# Fitting a helical minibinder to ribosomal protein bS20

A surface crowded with arginine and lysine poses a particular chemical problem. These side chains end in positive charges that can pair with carboxylates, but they are flexible, well solvated and built on long hydrocarbon stems. At each position, a binder can meet the charge, cover the stem or leave the residue to water. The target here, bacterial small ribosomal subunit protein bS20, presented such a surface along its helices.

Target sequence: MANTRSALKRIRSSEKKRQRNRIFRSSARTYVKKARQLITEQGRTQESEAAVRQAISALDKAAQKGVIHTNNAARRKSRLMKMLNQEAGGY

Starting binder, 93 residues: HKKTKEEKFDEFEDKKEKKTEKDEDKFYKKLTEELLKKLEKLEKSSKGKKKKKKEKKLLKEFDREKNRFEMKAWDRYDEATDKQWRRFLKKSR

Co-folded model of the target and the binder:
Amino acid sequence: MANTRSALKRIRSSEKKRQRNRIFRSSARTYVKKARQLITEQGRTQESEAAVRQAISALDKAAQKGVIHTNNAARRKSRLMKMLNQEAGGY
Amino acid sequence: HKKTKEEKFDEFEDKKEKKTEKDEDKFYKKLTEELLKKLEKLEKSSKGKKKKKKEKKLLKEFDREKNRFEMKAWDRYDEATDKQWRRFLKKSR
């Protein structure tokens, strides 16, 4: 027989998942922000390329976990690569 | 001193993220309170298998409404930041 305790457990579990999703989303944004800063400061270097790879990995992980849509992850990755390649073009 | 366009974009993203999280917190709190009230009423008005079936339906609705709001809120965030990023690219040179 289902009871109020079971419903409260479901509510608490849902809140934990929501907060976990924030951590993944926030982490992905932090990596993207760092990559953008390095590209702006250094252009295309080994350091900025590594930061971009880390940001892409974080975006892929967030999409895999269902935290952001795969299309949104693809769009953010594309923007980051475009920025990296434009700096390589000598802007 | 004066902020670069990249720093302004980062601030825009920070503000939108915080607002989206705040909106999500408010909605989740409201939805949880509504669910708890419905569960309390159900406890008083039903028993046995009818209660269990209705409780399951309420929890499913709760999950559905939560997911719908979360998707919609973060889609708006994505759209707003996408739009702002495109403006950044046009003016950044």

All structures and changes in binding described here were predicted by computation, and none was observed in an experiment. Each variant made several swaps in the running best, initially the starting binder, and was compared with it.

## Along the binder's two helices

The first variant put glutamine in place of Phe9, which lay against target Arg36, and tryptophan in place of Glu21, which touched target Arg22 and hydrogen-bonded to its backbone. Predicted binding was about the same, so neither swap was kept. Gln9 found no steady partner, while Trp21 still covered Arg22 without the hydrogen bond.

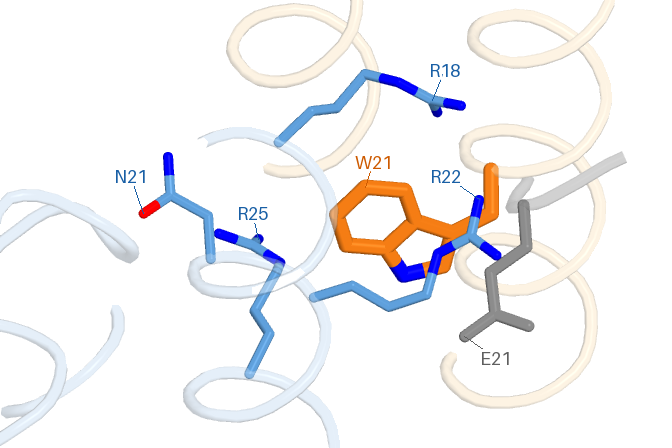
Tryptophan in place of Glu21 near target Arg18, Arg22 and Arg25, with the old side chain gray, the new one orange and target residues blue. Throughout, dashed lines are the polar contacts of just the one model drawn; the text goes by what most predictions agree on, which may be fewer bonds.

Next came valine in place of both Glu6, which touched target Thr40, and Glu55, beside target Ala2 and Asn3. Serine went in place of Trp85, which spanned target Arg36, Arg79 and Met83. Predicted affinity increased, and this became the running best. The valines rested on Thr40 and Asn3, while Ser85 only grazed Arg79. Neither glutamate had formed a salt bridge, so nonpolar replacements may have been cheaper to bury, though no swap was isolated.

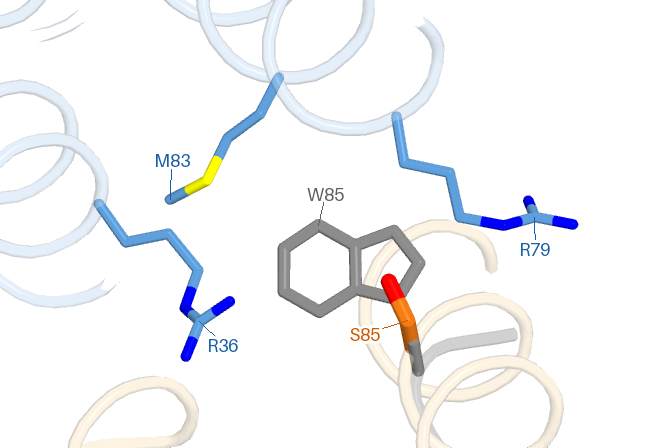
Serine in place of Trp85, with target Arg36, Arg79 and Met83.

## The salt bridges and neighboring aromatic rings

Three salt-bridging residues changed together: aspartate in place of Glu17 (paired with target Arg29), serine in place of Asp25 (target Arg18 and Arg22), and asparagine in place of Asp63 (target Arg10). Predicted binding was weaker. Asp17 kept its bridge, but the two neutral replacements lost theirs, which probably accounted for the decline.

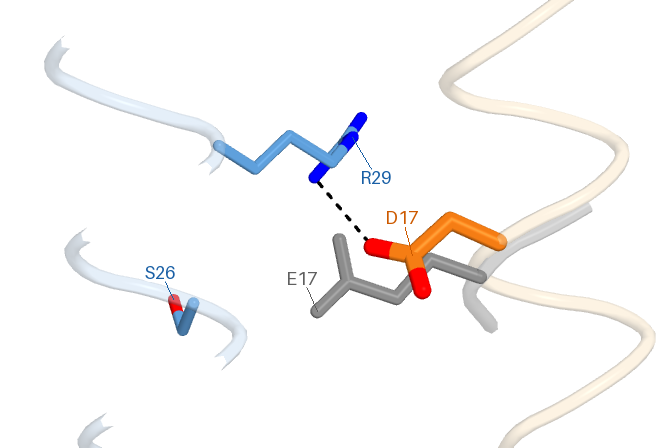
Aspartate in place of Glu17, with target Ser26 and Arg29.

Another variant used phenylalanine in place of Tyr28, Trp74 and Tyr77. The first two lay against target Arg18 and Arg25, respectively, and the third skimmed target Arg29 and Arg76. Predicted affinity held level, leaving the running best unchanged. Each new ring kept those contacts, suggesting that the hydroxyls and the indole nitrogen added little.

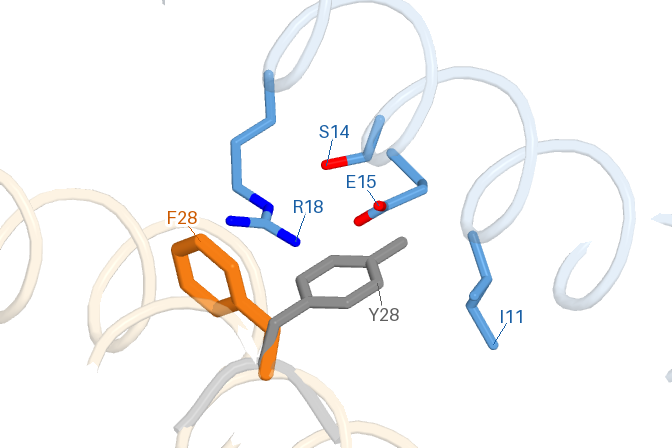
Phenylalanine in place of Tyr28, with target Ile11, Ser14, Glu15 and Arg18.

Phenylalanine in place of Trp74, on target Arg25, was then combined with leucine in place of Asp10 and glutamate in place of Leu59. Asp10 had touched target Lys33 and bridged to Arg36, while Leu59 had covered target Ala7 and Arg10. Predicted binding was much weaker. Leu10 traded its partners for target Gln37, Glu59 added a bridge to Arg10, and Phe74 also reached target Arg29 and Ile68. Since Phe74 had been tolerated before, the likelier causes were the lost Asp10 bridge and a charge pressed against nonpolar Ala7.

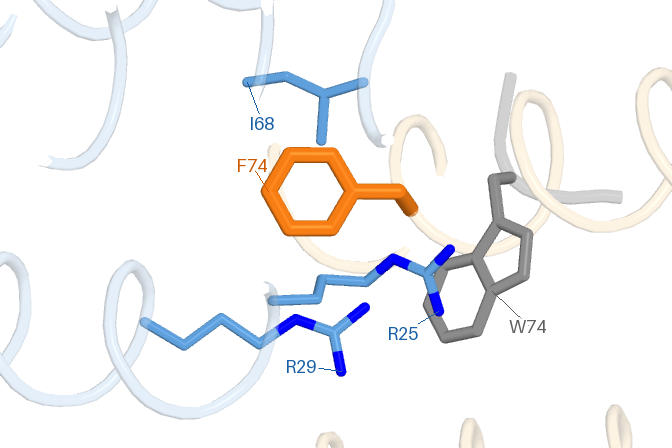
Phenylalanine in place of Trp74, with target Arg25, Arg29 and Ile68.

Tyrosine was tried in place of both Asp63, the partner of target Arg10, and Trp74, against target Arg25. Predicted affinity showed no clear change, and the swaps were dropped. Tyr63 hydrogen-bonded to the Arg10 backbone, and Tyr74 added a hydrogen bond to Arg25. These may have offset the missing salt bridge and some lost contact with target Ile11.

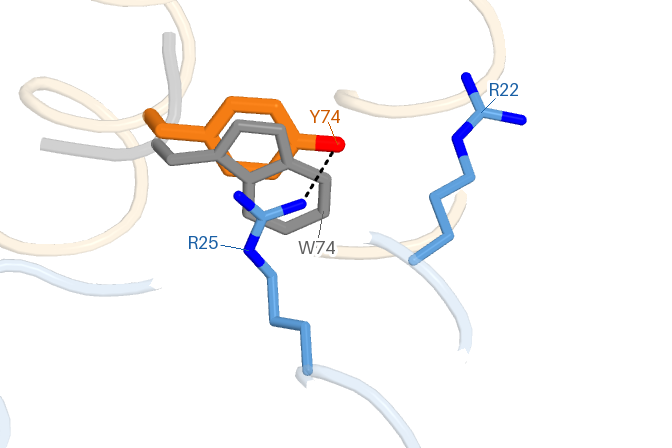
Tyrosine in place of Trp74, with target Arg22 and Arg25.

## Around target Arg36 and Arg22

Tyrosine in place of Asp63, again replacing the partner of target Arg10, was paired with alanine in place of Val6, which rested on target Thr40. Predicted affinity decreased. Ala6 sat against target Arg36 and Met83 instead, and binder Phe9 and Glu13 both lost hold of Arg36. Tyr63 again bonded to the Arg10 backbone, so suspicion fell on the smaller side chain at position 6, although the two variants also differed at 74.

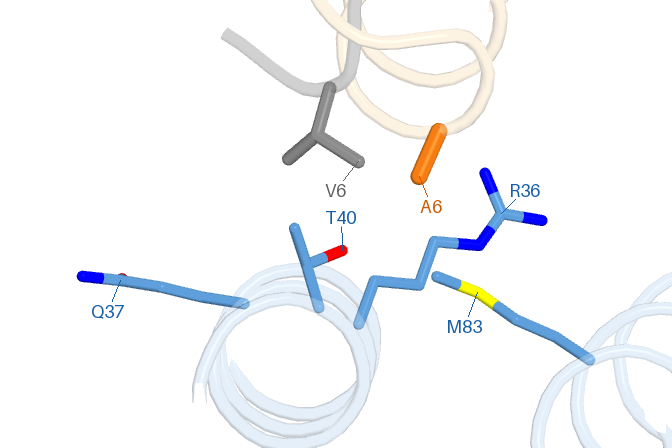
Alanine in place of Val6, with target Arg36, Gln37, Thr40 and Met83.

The next variant placed glutamate in place of Phe9, beside target Arg36, and glutamine in place of Thr81, which had no steady contact. Predicted binding weakened. The binder shifted on the target: Gln81 reached target Lys33, Glu9 found no lasting partner, and binder Asp10 and Glu13 lost their bridges to Arg36. An extra acid near an arginine had not guaranteed an extra salt bridge.

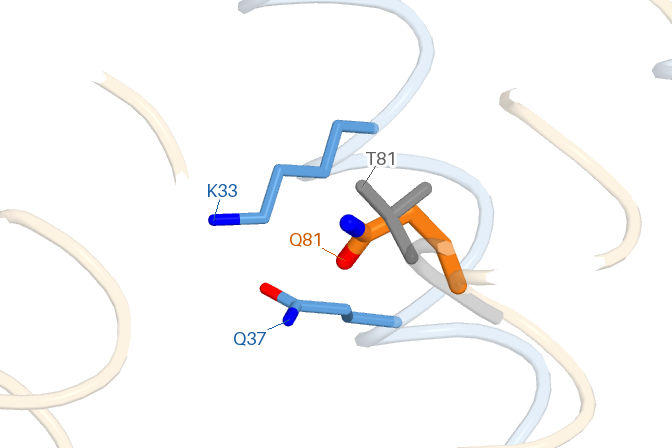
Glutamine in place of Thr81, with the old binder laid onto the new pose near target Lys33 and Gln37.

Isoleucine in place of Glu24, which bridged target Arg18 and Arg22, came with aspartate in place of Tyr77, at the fringe of target Arg29 and Arg76. The result was a decrease in predicted affinity. Ile24 only brushed Arg18, and Asp77 formed no bridge with Arg76. Well-placed charge pairs had apparently been given up for little return.

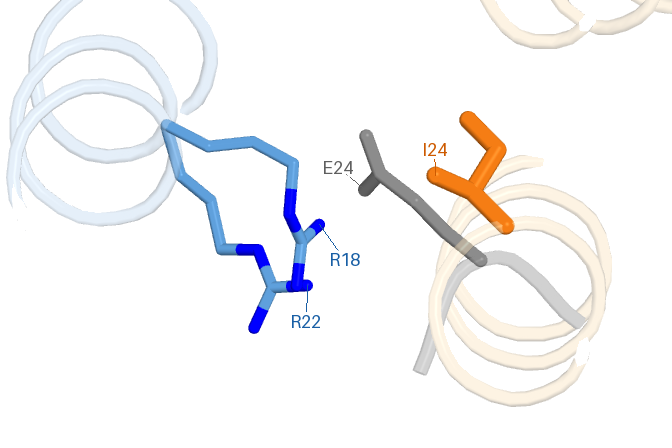
Isoleucine in place of Glu24, with target Arg18 and Arg22.

## The binder's ends and its second helix

Near the two termini, leucine went in place of Lys2, which had no steady contact, and tyrosine in place of Ser85, which grazed target Arg79. Predicted binding was stronger, and both swaps entered the running best. Leu2 settled against target Thr40 and Glu87, and Tyr85 lay along Arg79. Either could have helped by covering more surface, and removing a lysine may also have suited so positive a target.

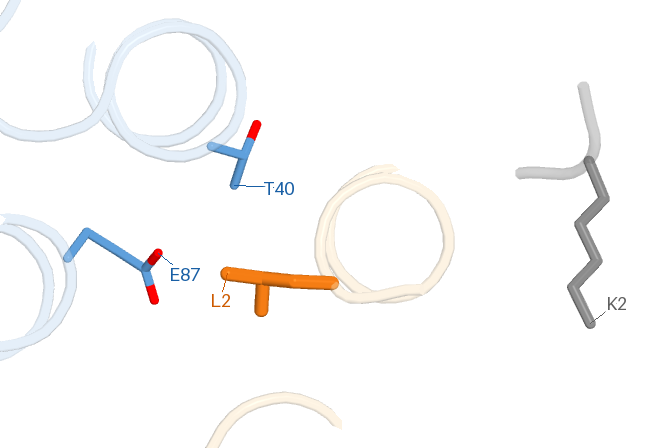
Leucine in place of Lys2, with the old binder laid onto the new pose near target Thr40 and Glu87.

Two peripheral residues followed, with aspartate in place of Glu70, marginally near target Arg18, and tryptophan in place of Tyr77, marginally near target Arg29 and Arg76. Predicted affinity fell. Asp70 had no steady partner, whereas Trp77 made fuller contact with Arg76 and binder Asp78 gained a bridge to target Arg75. The contacts did not readily explain the loss.

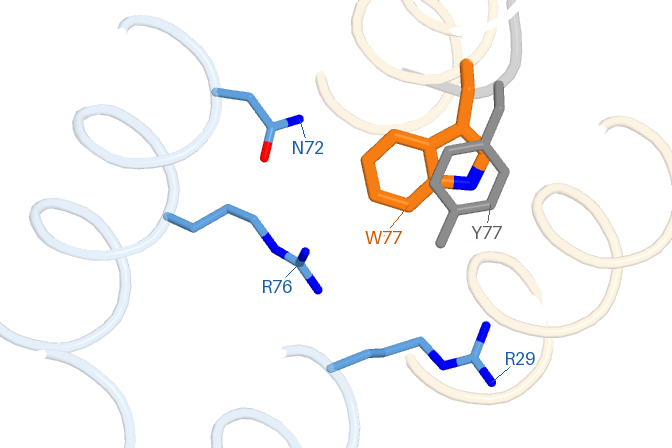
Tryptophan in place of Tyr77, with target Arg29, Asn72 and Arg76.

## From target Arg22 toward the amino terminus

One variant had phenylalanine in place of Glu21, by then salt-bridged to target Arg22, and glutamine in place of Glu43, which hydrogen-bonded to target Thr4 and the Met1 backbone. It also had glutamate in place of Asp63, the partner of target Arg10. Predicted binding was essentially unchanged, and nothing was carried forward. Phe21 covered target Arg22 and Arg25, Gln43 kept only Thr4, and Glu63 turned to target Ser14. Gains and losses may have cancelled.

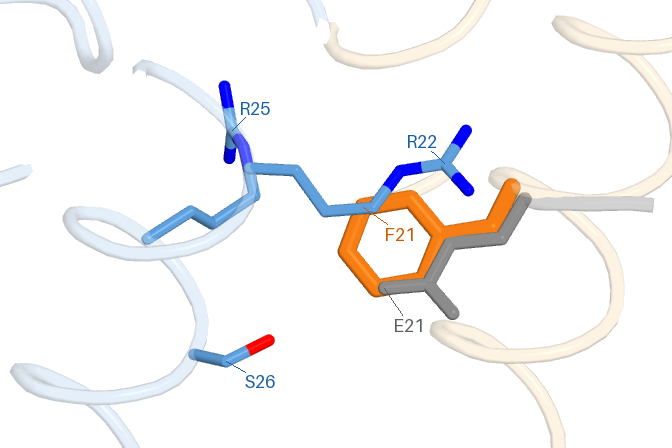
Phenylalanine in place of Glu21, with target Arg22, Arg25 and Ser26.

Then came arginine in place of Lys3, which skimmed target Thr40, phenylalanine in place of Leu36, against target Leu8, and valine in place of Tyr85, on target Arg79. Predicted affinity decreased sharply. Arg3 hardly reached target Glu41, Phe36 touched both Leu8 and Ile11, and Val85 still met Arg79. Elsewhere, binder Leu2 lost target Glu87 and binder Glu21 lost its salt bridge. The bulkier Phe36 or the missing ring at 85 may have unsettled the fit, but the contacts left the size of the drop unexplained.

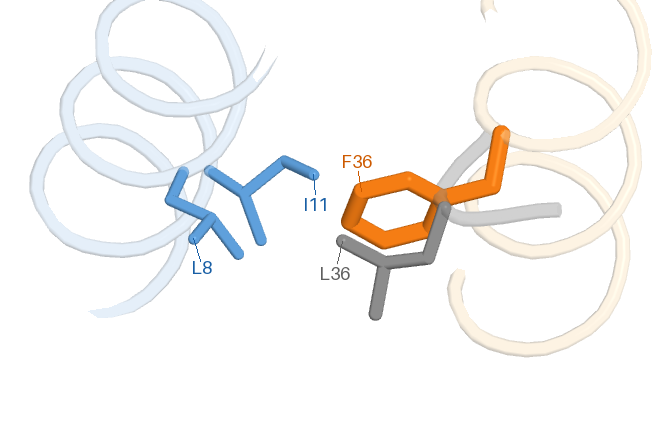
Phenylalanine in place of Leu36, with target Leu8 and Ile11.

## Side-chain size along the interface

Glycine in place of Tyr28, which lay against target Arg18, accompanied glutamate in place of Asp78, which hydrogen-bonded to target Asn72. Predicted affinity stayed about level, so the running best stood. Gly28 made no steady contact, while the longer Glu78 bridged target Arg75 and Arg76. Either the ring mattered little or the new bridges compensated for it.

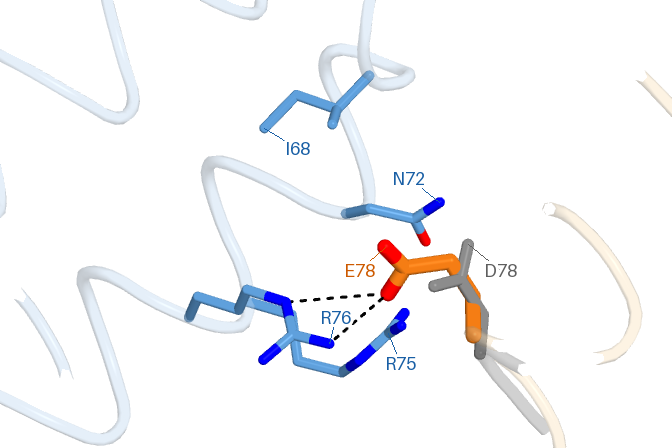
Glutamate in place of Asp78, with target Ile68, Asn72, Arg75 and Arg76.

Two rings became more polar, with histidine in place of Phe9, against target Arg36, and tyrosine in place of Phe62, loosely near target Ile11 and Ser14. Predicted binding was similar, and neither was retained. His9 drew back from Arg36 while Tyr62 closed on Ile11, perhaps an even trade.

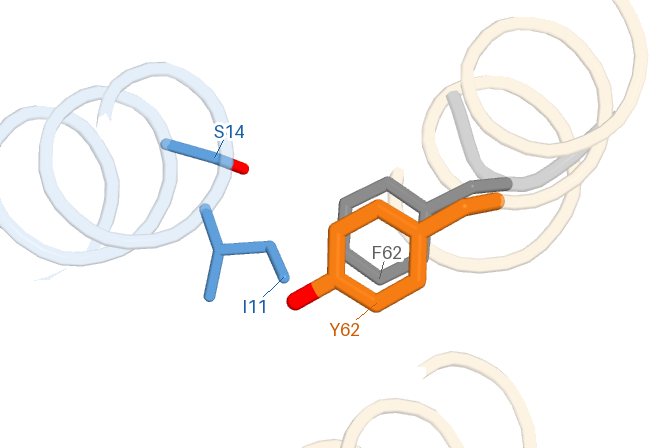
Tyrosine in place of Phe62, with target Ile11 and Ser14.

Phenylalanine in place of Glu21, the partner of target Arg22, returned alongside valine in place of Leu39, which touched target Ala7. Predicted affinity increased, giving a new running best. Phe21 gave up the salt bridge but stayed against Arg22 and kept the backbone hydrogen bond. Val39 met target Asn3, binder Leu35 took over Ala7, and binder Glu43 gained a hydrogen bond to the Asn3 backbone. The smaller valine may have let the target's amino terminus sit closer, though its share could not be separated from that of Phe21.

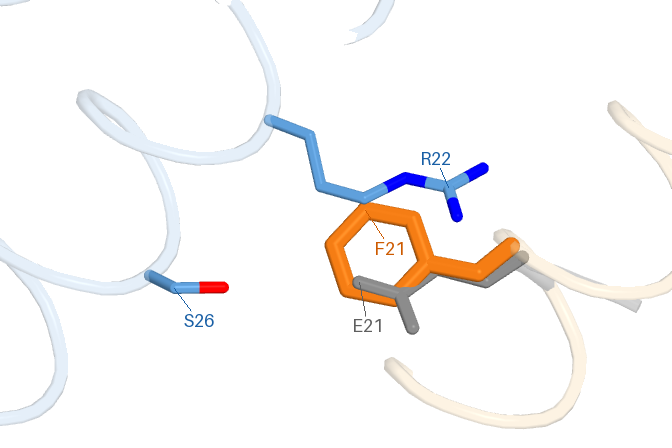
Phenylalanine in place of Glu21, with target Arg22 and Ser26.

## The target's amino terminus and Arg79

Glutamine in place of Glu43, which now hydrogen-bonded to the backbone of target Met1, Asn3 and Thr4, was combined with alanine in place of Leu59, on target Ala7 and Arg10. Phenylalanine also went in place of Trp74, on target Arg25. Predicted binding was weaker. Gln43 held only Thr4 and Ala59 lost Ala7, while Phe74 added target Ile68 and Asn72. Gln43 had been tolerated in an earlier combination, but here it had more bonds to lose, and together with Ala59 it probably loosened this end.

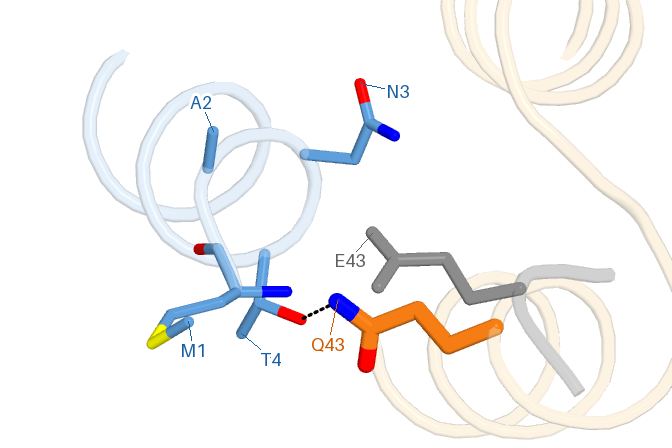
Glutamine in place of Glu43, with target Met1, Ala2, Asn3 and Thr4.

Serine in place of Phe9 and methionine in place of Tyr85 removed the rings lying against target Arg36 and Arg79, respectively. Predicted affinity declined. Ser9 had no steady contact, and Met85 still touched Arg79. A flexible chain may have covered the arginine less well than a flat ring, though Ser9 could also have contributed.

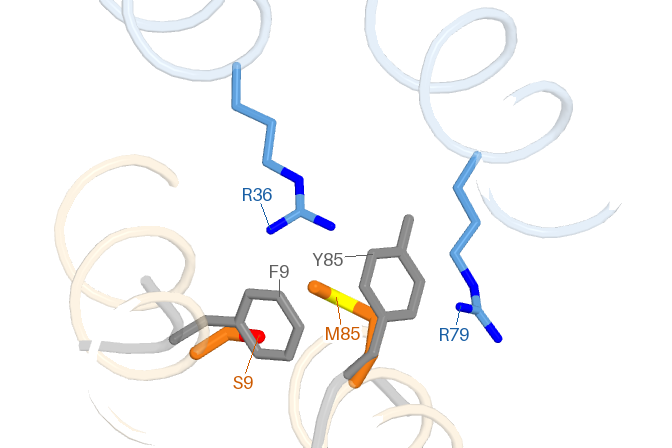
Methionine in place of Tyr85 and serine in place of Phe9, with target Arg36 and Arg79.

## What this target wants from a binder

The best design overall was the variant that introduced Phe21 with Val39. It also carried Leu2, Val6, Val55 and Tyr85, and its predicted binding was far stronger than that of the starting binder, with a confidently modelled interface.

Its sequence: HLKTKVEKFDEFEDKKEKKTFKDEDKFYKKLTEELLKKVEKLEKSSKGKKKKKKVKKLLKEFDREKNRFEMKAWDRYDEATDKQYRRFLKKSR

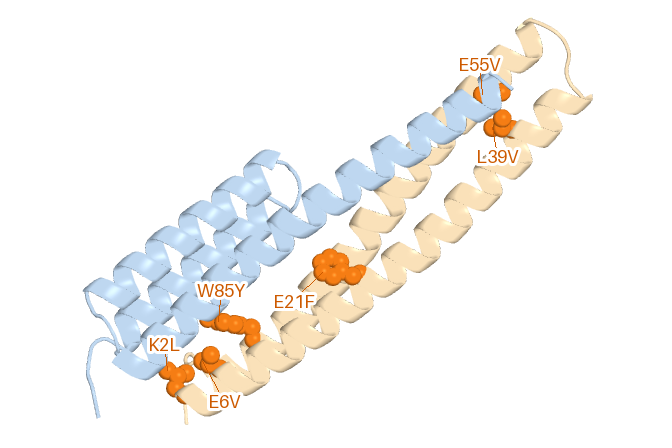
The whole final complex, with the target pale blue, the binder pale orange and side chains that differ from the start as orange spheres.

The predictions favored a core of well-placed acids. Binder Asp10, Glu13, Asp14 and Glu17 met the target's Arg29, Lys33 and Arg36 cluster, and Glu24 and Asp25 paired with target Arg18 and Arg22. Binder Asp78 and Asp82 served target Arg75, Arg76 and Arg79, while Glu43 held the target's amino-terminal backbone. The bridge from binder Asp63 to target Arg10 seemed more negotiable.

Around those charges, the predictions favored aliphatic side chains: Leu2 and Val6 at target Thr40, Val39 and Val55 at target Asn3, and Leu35, Leu36 and Leu59 along target Ala7, Leu8 and Ile11. Rings at binder positions 9, 21, 74 and 85 lay against arginines, although 9, 21 and 74 tolerated alternatives in some combinations.

Because swaps always came in groups, the cautions are inferences. The predictions argued against neutralizing binder positions 10, 24 and 25, shrinking Val6, shrinking or charging Leu59, enlarging Leu36, and trading Tyr85 for valine or methionine. They also gave no support to adding acids merely because an arginine was nearby.